The surface this binder covers is made largely of loops, with a few helical residues alongside, and mixes aromatic and charged side chains. It belongs to a DUF488 domain-containing protein from unclassified Candidatus Bathyarchaeota, and the binder is a 93-residue miniprotein.

Target sequence: MALSHGCWWGRAVKSVVAFGYAGFKGVNELIEMLSRFKVGVLVDVRRFPKSKNPEFTRESLEAELPKHGIQYVYMGESLGGYRRGGYRKYMETESYREGVRRLADLAGETASRGKRLALMCLEKKTRYCHRRFIIQTLSEMGIEVTEIEE

Starting binder: NKKSYEKIIKKYPEYRKDINEIIRLLEQKDYDDDSYWEELAQKLYNLYSKSEEALAAVASNMSDQSLLYIIVYLKEKGQHELARFLQKVFINN

Predicted structure:
């Protein structure tokens, strides 16, 4: 199973899942989903990694996810939403380009271990989230992204 | 969400129009449009000036993203009183 999915002999196939945490009742439901999709790394792309539910605050995820074999990485500084002039204009910046390069490299490293990288923000629907632009950039780089909107 | 807002409107029927205008904006979710945040701030301030209680109820049902973004926007615009009020709703919720 792990060897036949997201991994090719001689070169790891980059495979990313993308989702928003809206609709999850708590971190246990999140972890169950991440495990089902064989996620080894969760990348948080929220500009402000805070939540009214303390289980989804950055500090909580940093403490909890490693207990379940999932690495947490914060990339909201370079990839977060809330950009003056809109995210599309922000995508033209070196900060965005470096952020996406780092994300792609991490996805490749994760895939080489037979695991997937998960890209997380808030909104359930991709069309309402800046992750739609990150997904577009990854696709242009040849990285397959599975969108979870349930 | 729609049921939550229906309950809020039933509790504050005198502010139904104000609340519905806020709900319309929250449903648009135009997070990459600078004018969206300006309009949302204006509608939140309008309700704030009429009923802090009604605004707290509405804000308690806003998504983390909408609430955090508007708090930062208000601070940038120098509307610190409203920003602090919404920050309290975020923390106590």
């Amino acid at each position: 199973m792990a060897l036949s999915h997201g991994c090719w002999w001689g070169r790891a196939v980059k495979s990313v899942v993308a989702f928003g945490y809206a609709g999850f009742k708590g971190v246990n439901e999140l972890i169950e989903m991440l495990s089902r999709f064989k996620v080894g790394v969760l990348v948080d792309v929220r500009r402000f990694p805070k939540s009214k539910n303390p289980e989804f605050t950055r500090e909580s995820l940093e403490a909890e996810l490693p207990k379940h074999g999932i690495q947490y990485v914060y990339m909201g500084e370079s990839l977060g939403g809330y950009r003056r002039g809109g995210y599309r204009k922000y995508m033209e910046t070196e900060s965005y380009r470096e952020g996406v390069r780092r994300l792609a490299d991490l996805a490749g490293e994760t895939a080489s271990r037979g695991k997937r990288l998960a890209l997380m923000c808030l909104e359930k629907k991709t069309r309402y989230c800046h992750r739609r632009f990150i997904i577009q950039t990854l696709s242009e780089m040849g990285i397959e992204v599975t969108e979870i909107e349930e | 969400n729609k049921k939550s807002y229906e309950k809020i409107i039933k509790k504050y029927p005198e502010y139904r129009k104000d609340i519905n205008e806020i709900i319309r904006l929250l449903e648009q979710k135009d997070y990459d449009d600078d004018s969206y945040w300006e309009e949302l701030a204006q509608k939140l301030y309008n309700l704030y000036s009429k009923s802090e209680e009604a605004l707290a109820a509405v804000a308690s049902n806003m998504s983390d993203q909408s609430l955090l973004y508007i708090i930062v926007y208000l601070k940038e615009k120098g509307q610190h009183e409203l920003a602090r009020f919404l920050q309290k709703v975020f923390i106590n919720n």

Every structure and every effect on binding described here comes from computation, not experiment. Substitutions are always in the binder, and each mutant is compared with the baseline, the best design up to that point.

## Mutant 1

What do D30H, Q65T and V72Q do together?

Prediction: They stabilize the complex and become part of the baseline. In helix 5, Thr65 trades packing on target Leu122 for packing and a hydrogen bond with Glu123. Gln72 lies against target Phe48 and Tyr82, as valine did, and loop position 30 has no steady contact either way. Binder Tyr69 also gains a hydrogen bond to the target's Tyr82 backbone. The added bonds may help, but no single substitution can be credited.

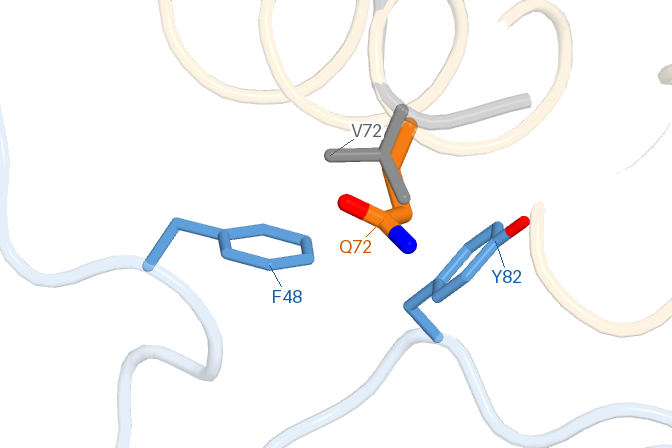
V72Q beside target Phe48 and Tyr82, with the old side chain gray, the new one orange and target residues blue. These views use one predicted model apiece and draw its polar contacts as dashes; the text counts only contacts that most of the models share.

## Mutant 2

How does D34E, in helix 3, fare?

Prediction: It is tolerated, without improving on the baseline, so aspartate stays. Asp34 forms a salt bridge with target Arg84 and a hydrogen bond to the Gly85 backbone. The longer glutamate holds neither, which suggests these contacts are dispensable here.

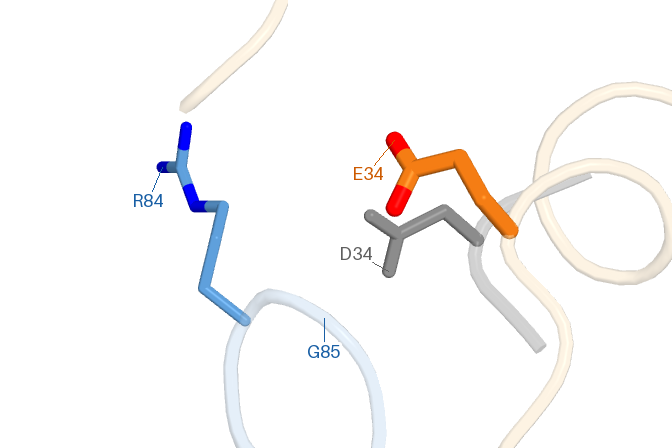
D34E with target Arg84 and Gly85.

## Mutant 3

What follows from K77E and N93S?

Prediction: The pair comes out ahead and is carried forward. Lys77, in helix 5, places a positive charge near target Arg84, whereas glutamate forms a salt bridge with it. The terminal Ser93 rests on target Lys52, as asparagine did. Turning repulsion into attraction is the likelier explanation, though it is not tested alone.

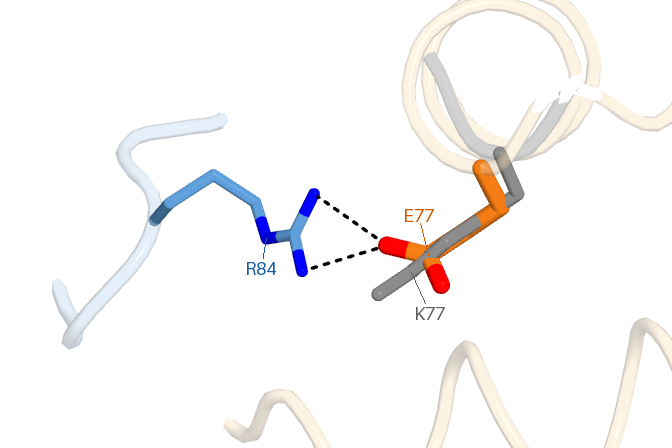
K77E with target Arg84.

## Mutant 4

What is the effect of the loop substitution K29G?

Prediction: It destabilizes the complex and is dropped. Lys29 pairs its charge with target Glu123 and lies against Tyr128. Glycine has no side chain to do either, and may also loosen the loop.

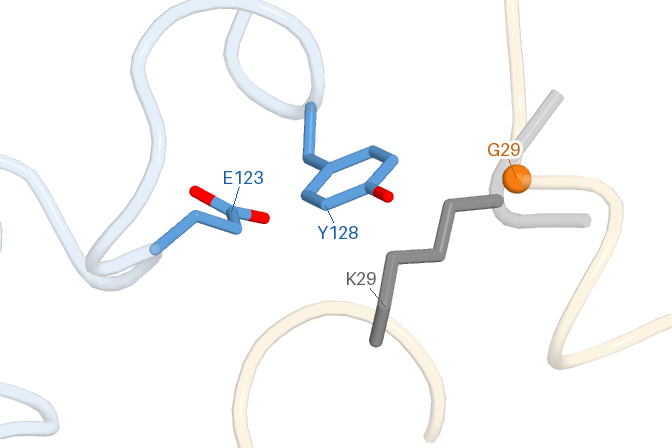
K29G with target Glu123 and Tyr128.

## Mutant 5

How do K29N, F90M and S93T compare with the baseline?

Prediction: They come out far behind. No reliable binding arrangement emerges, so the new contacts are unknown. Asparagine lacks the charge that Lys29 offers target Glu123, and methionine replaces the helix 6 ring resting on target Lys50, Ser51 and Lys52. Either could matter, as could Thr93.

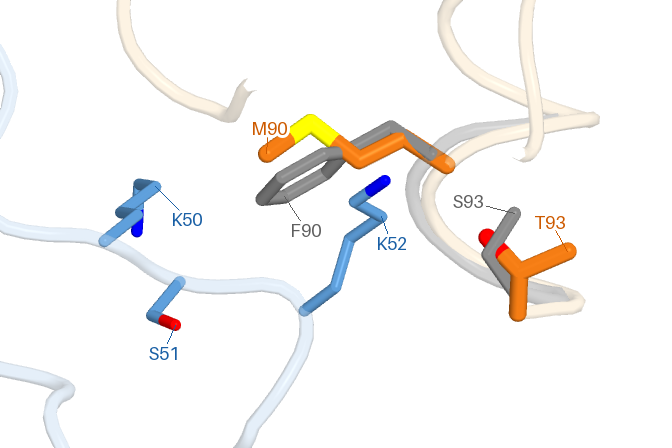
F90M and S93T laid onto the baseline pose, with target Lys50, Ser51 and Lys52.

## Mutant 6

What happens with Q28I and E76I?

Prediction: The combination is severely damaging, and the binder's placement becomes uncertain. Gln28, in helix 2, only grazes target Tyr128. Glu76, in helix 5, packs against and hydrogen-bonds to target Tyr82 while forming a salt bridge with Arg84. Isoleucine can make neither polar interaction, so position 76 is the stronger suspect.

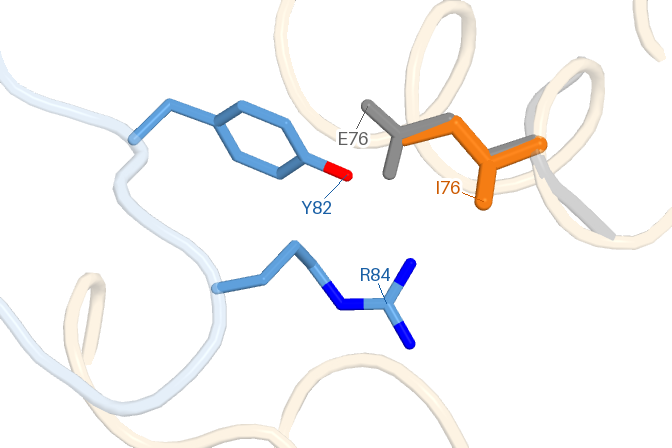
E76I laid onto the baseline pose, with target Tyr82 and Arg84.

## Mutant 7

Where do K29G, Q72R and E77Q leave the design?

Prediction: They greatly destabilize the complex, leaving no dependable model of it. The binder gives up the charges that pair with target Glu123 and Arg84, and puts a long cation where Gln72 meets target Phe48 and Tyr82. K29G alone costs less, so the other two probably add to the harm.

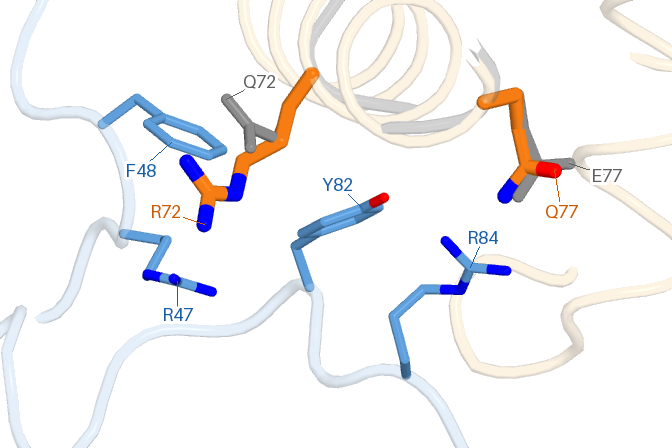
Q72R and E77Q laid onto the baseline pose, with target Arg47, Phe48, Tyr82 and Arg84.

## Mutant 8

What comes of D34I, Y73F and E77Q?

Prediction: This mutant falls far behind, and the binder sits differently. Both substituted acids lose their salt bridges to target Arg84, with Ile34 now against Lys52 and Gln77 just brushing it. Tyr73, in helix 5, engages target Tyr82 and Arg84, but Phe73 has no steady partner. Weakening several holds on one target loop may let the binder shift.

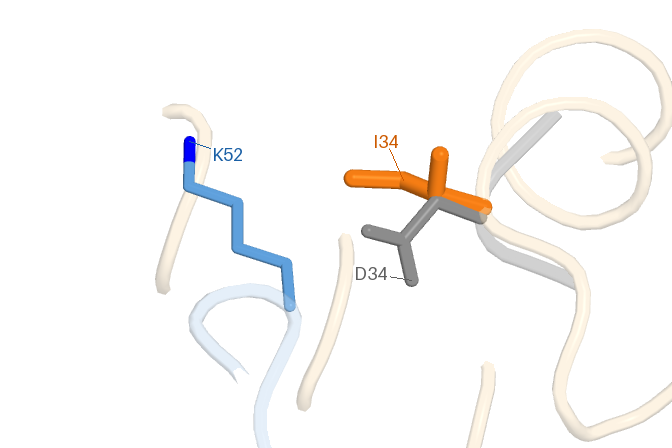
D34I near target Lys52, with the old binder laid onto the new pose.

## Mutant 9

What does E76M do on its own?

Prediction: It is highly damaging, and no convincing docked structure results. Methionine is long and flexible but cannot replace the carboxylate's bonds to target Tyr82 and Arg84. Together with the isoleucine mutant, this suggests that position 76 needs more than hydrophobic packing.

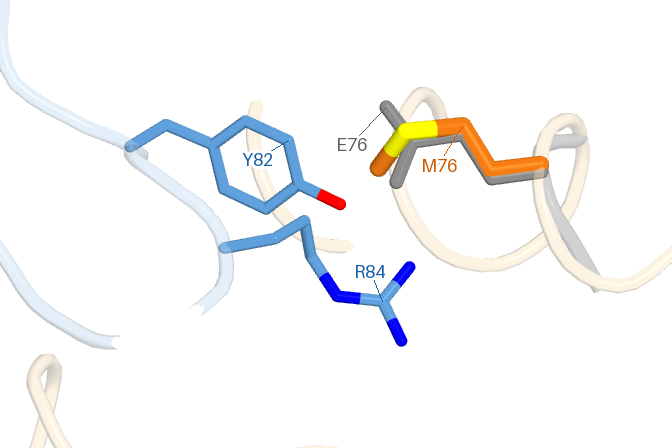
E76M laid onto the baseline pose, with target Tyr82 and Arg84.

## Mutant 10

How does the complex respond to S63A, E77D and F90W?

Prediction: It is strongly destabilized. Ala63, in a loop, loses serine's slight contact with target Leu122 and Glu123, while Asp77 keeps the salt bridge to Arg84. Trp90 still touches target Lys50 and Lys52, but no longer Ser51. Some packing appears elsewhere, yet binder Asp34, Asp64 and Tyr73 lose polar links to target Arg84, Tyr21 and Tyr82, respectively. The larger ring may disturb the fit, but its effect is not isolated.

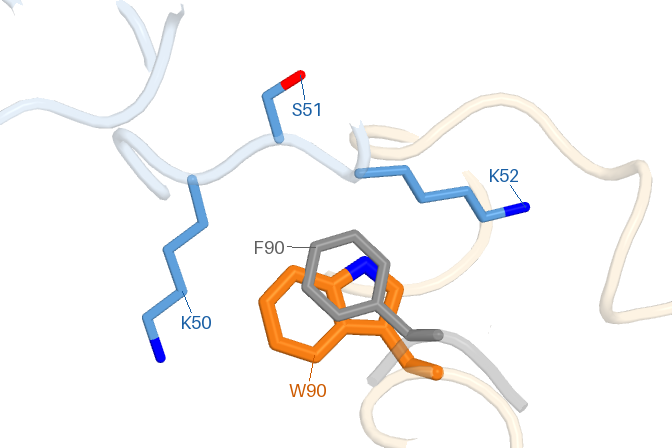
F90W with target Lys50, Ser51 and Lys52.

## Mutant 11

What is the result of K29E with Y73R?

Prediction: The pair is very damaging, and the binder adopts another orientation. Glu29 has no steady contact, and Arg73 lies on target Lys52 instead of Tyr82 and Arg84. In the baseline arrangement, both would face like charges, at target Glu123 and Arg84 respectively, which could explain the move.

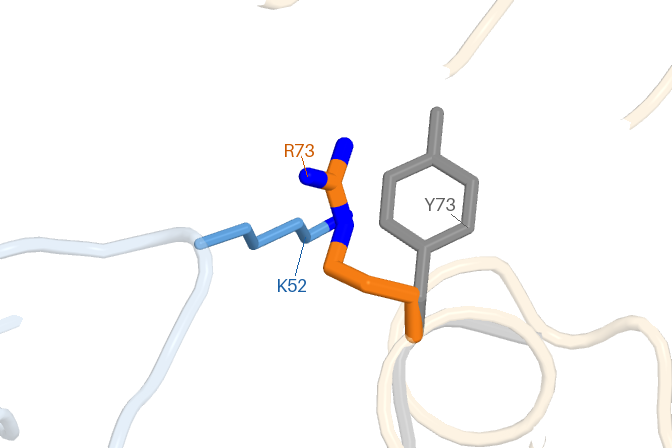
Y73R near target Lys52, with the old binder laid onto the new pose.

## Mutant 12

How does S63K fare?

Prediction: It comes out far behind, with no trustworthy placement on the target. Ser63 makes only glancing contact with target Leu122 and Glu123, so lost contacts do not explain this. Lysine might seem a natural partner for Glu123, but it may be too long here or too close to binder Lys29.

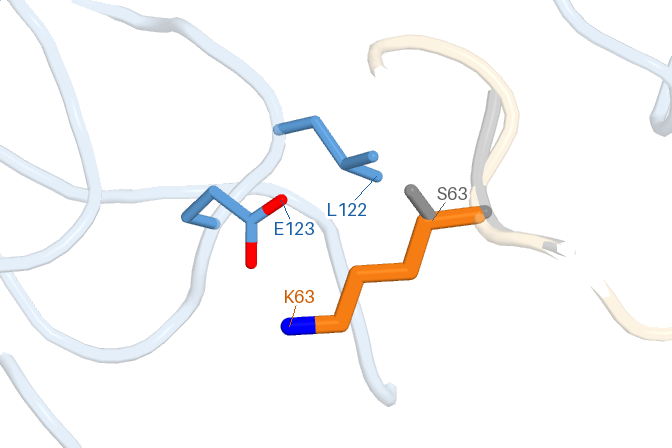
S63K laid onto the baseline pose, with target Leu122 and Glu123.

## Mutant 13

What do N61D, Y69F and E76N do as a set?

Prediction: They sharply destabilize the complex, whose geometry is left unresolved. Asn61, in helix 4, is at the fringe of target Lys52. Tyr69, in helix 5, lies on target Phe48, Gly81 and Tyr82, and phenylalanine lacks its hydroxyl for bonding to the Tyr82 backbone. Asn76 cannot form a salt bridge with target Arg84. Since losing Glu76 is already so costly, the other two are hard to judge.

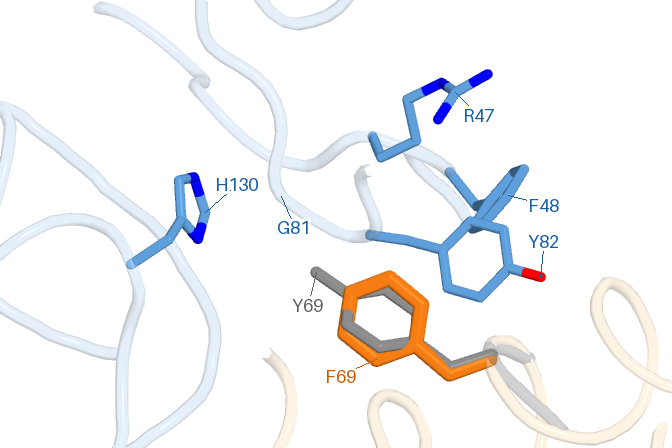
Y69F laid onto the baseline pose, with target Phe48, Gly81 and Tyr82 among the residues drawn.

## Mutant 14

What happens with K29W and D34Y?

Prediction: They are damaging and are not kept. Trp29 only skims target Tyr128 and loses the salt bridge to Glu123. Tyr34 rests on target Arg84 without aspartate's polar bonds, and binder Asp32 loses its salt bridge to target Arg132. Aromatic bulk appears to be a poor exchange for these charges.

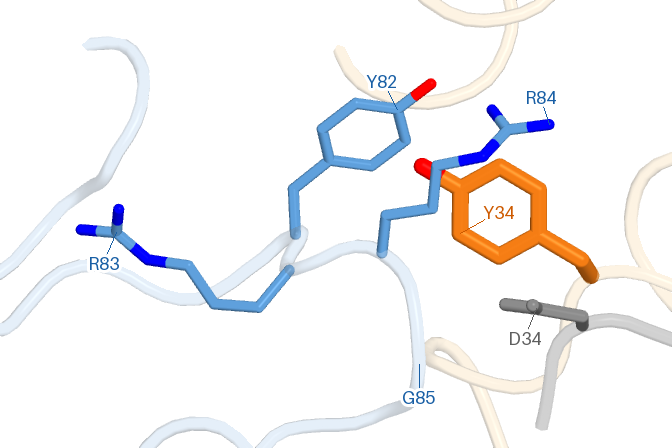
D34Y with target Tyr82, Arg83, Arg84 and Gly85.

## Mutant 15

What is the effect of N20K, in helix 2?

Prediction: It is essentially neutral, and the baseline stands. Neither side chain makes steady contact with the target, so the added charge probably has little to act on.

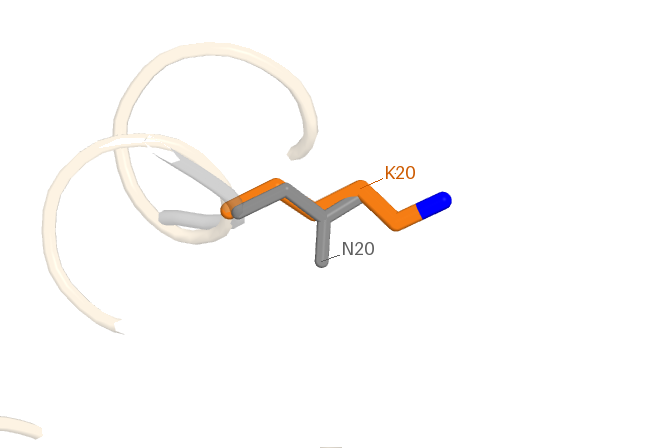
N20K, with no target residue close enough to draw.

## Mutant 16

How does S63N fare?

Prediction: It is advantageous and is kept. Where serine hardly reaches the target, asparagine packs against Leu122 and hydrogen-bonds to Glu123. Binder Lys29 also regains packing on Glu123. A neutral amide of modest length seems to fit where lysine does not.

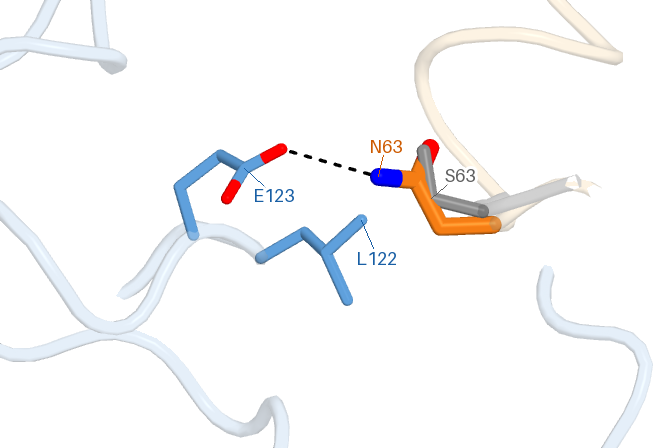
S63N with target Leu122 and Glu123.

## What the target wants

The best design is mutant 16, carrying D30H, S63N, Q65T, V72Q, K77E and N93S. It comes out far ahead of the start in the prediction, with a confidently modelled interface.

Final binder: NKKSYEKIIKKYPEYRKDINEIIRLLEQKHYDDDSYWEELAQKLYNLYSKSEEALAAVASNMNDTSLLYIIQYLKEEGQHELARFLQKVFINS

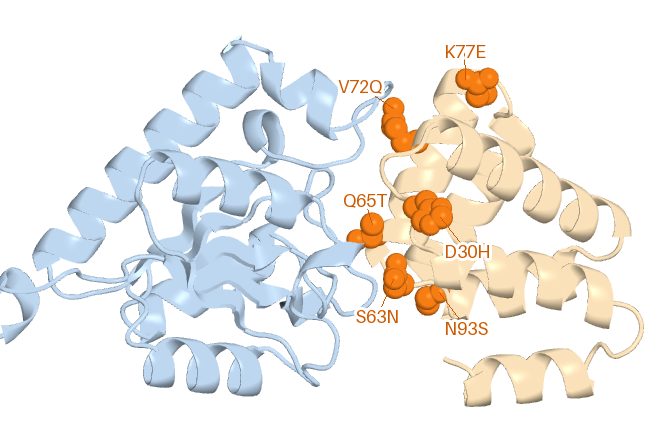
The final complex, with the target pale blue, the binder pale orange and side chains that differ from the start as orange spheres.

The predictions favor acids facing target Arg84, most clearly Glu76, which also bonds to Tyr82, and probably Glu77. Around target Glu123, they favor the positive Lys29 and the neutral hydrogen-bond donor Asn63, alongside binder Tyr31.

Between these sites, binder Leu68, Tyr69, Gln72 and Tyr73 supply packing across target Phe48 and Tyr82. Binder Asp64 hydrogen-bonds to target Tyr21, Ser51 and Lys52, and Phe90 covers the Lys50 to Lys52 stretch. These are sensible to retain, though none is tested alone.

Position 20 tolerates lysine, and position 34 accepts either acid. The predictions argue against replacing Glu76 with an uncharged residue, removing the Lys29 side chain or putting lysine at 63, and, less directly, against placing like charges opposite target Arg84 or Glu123.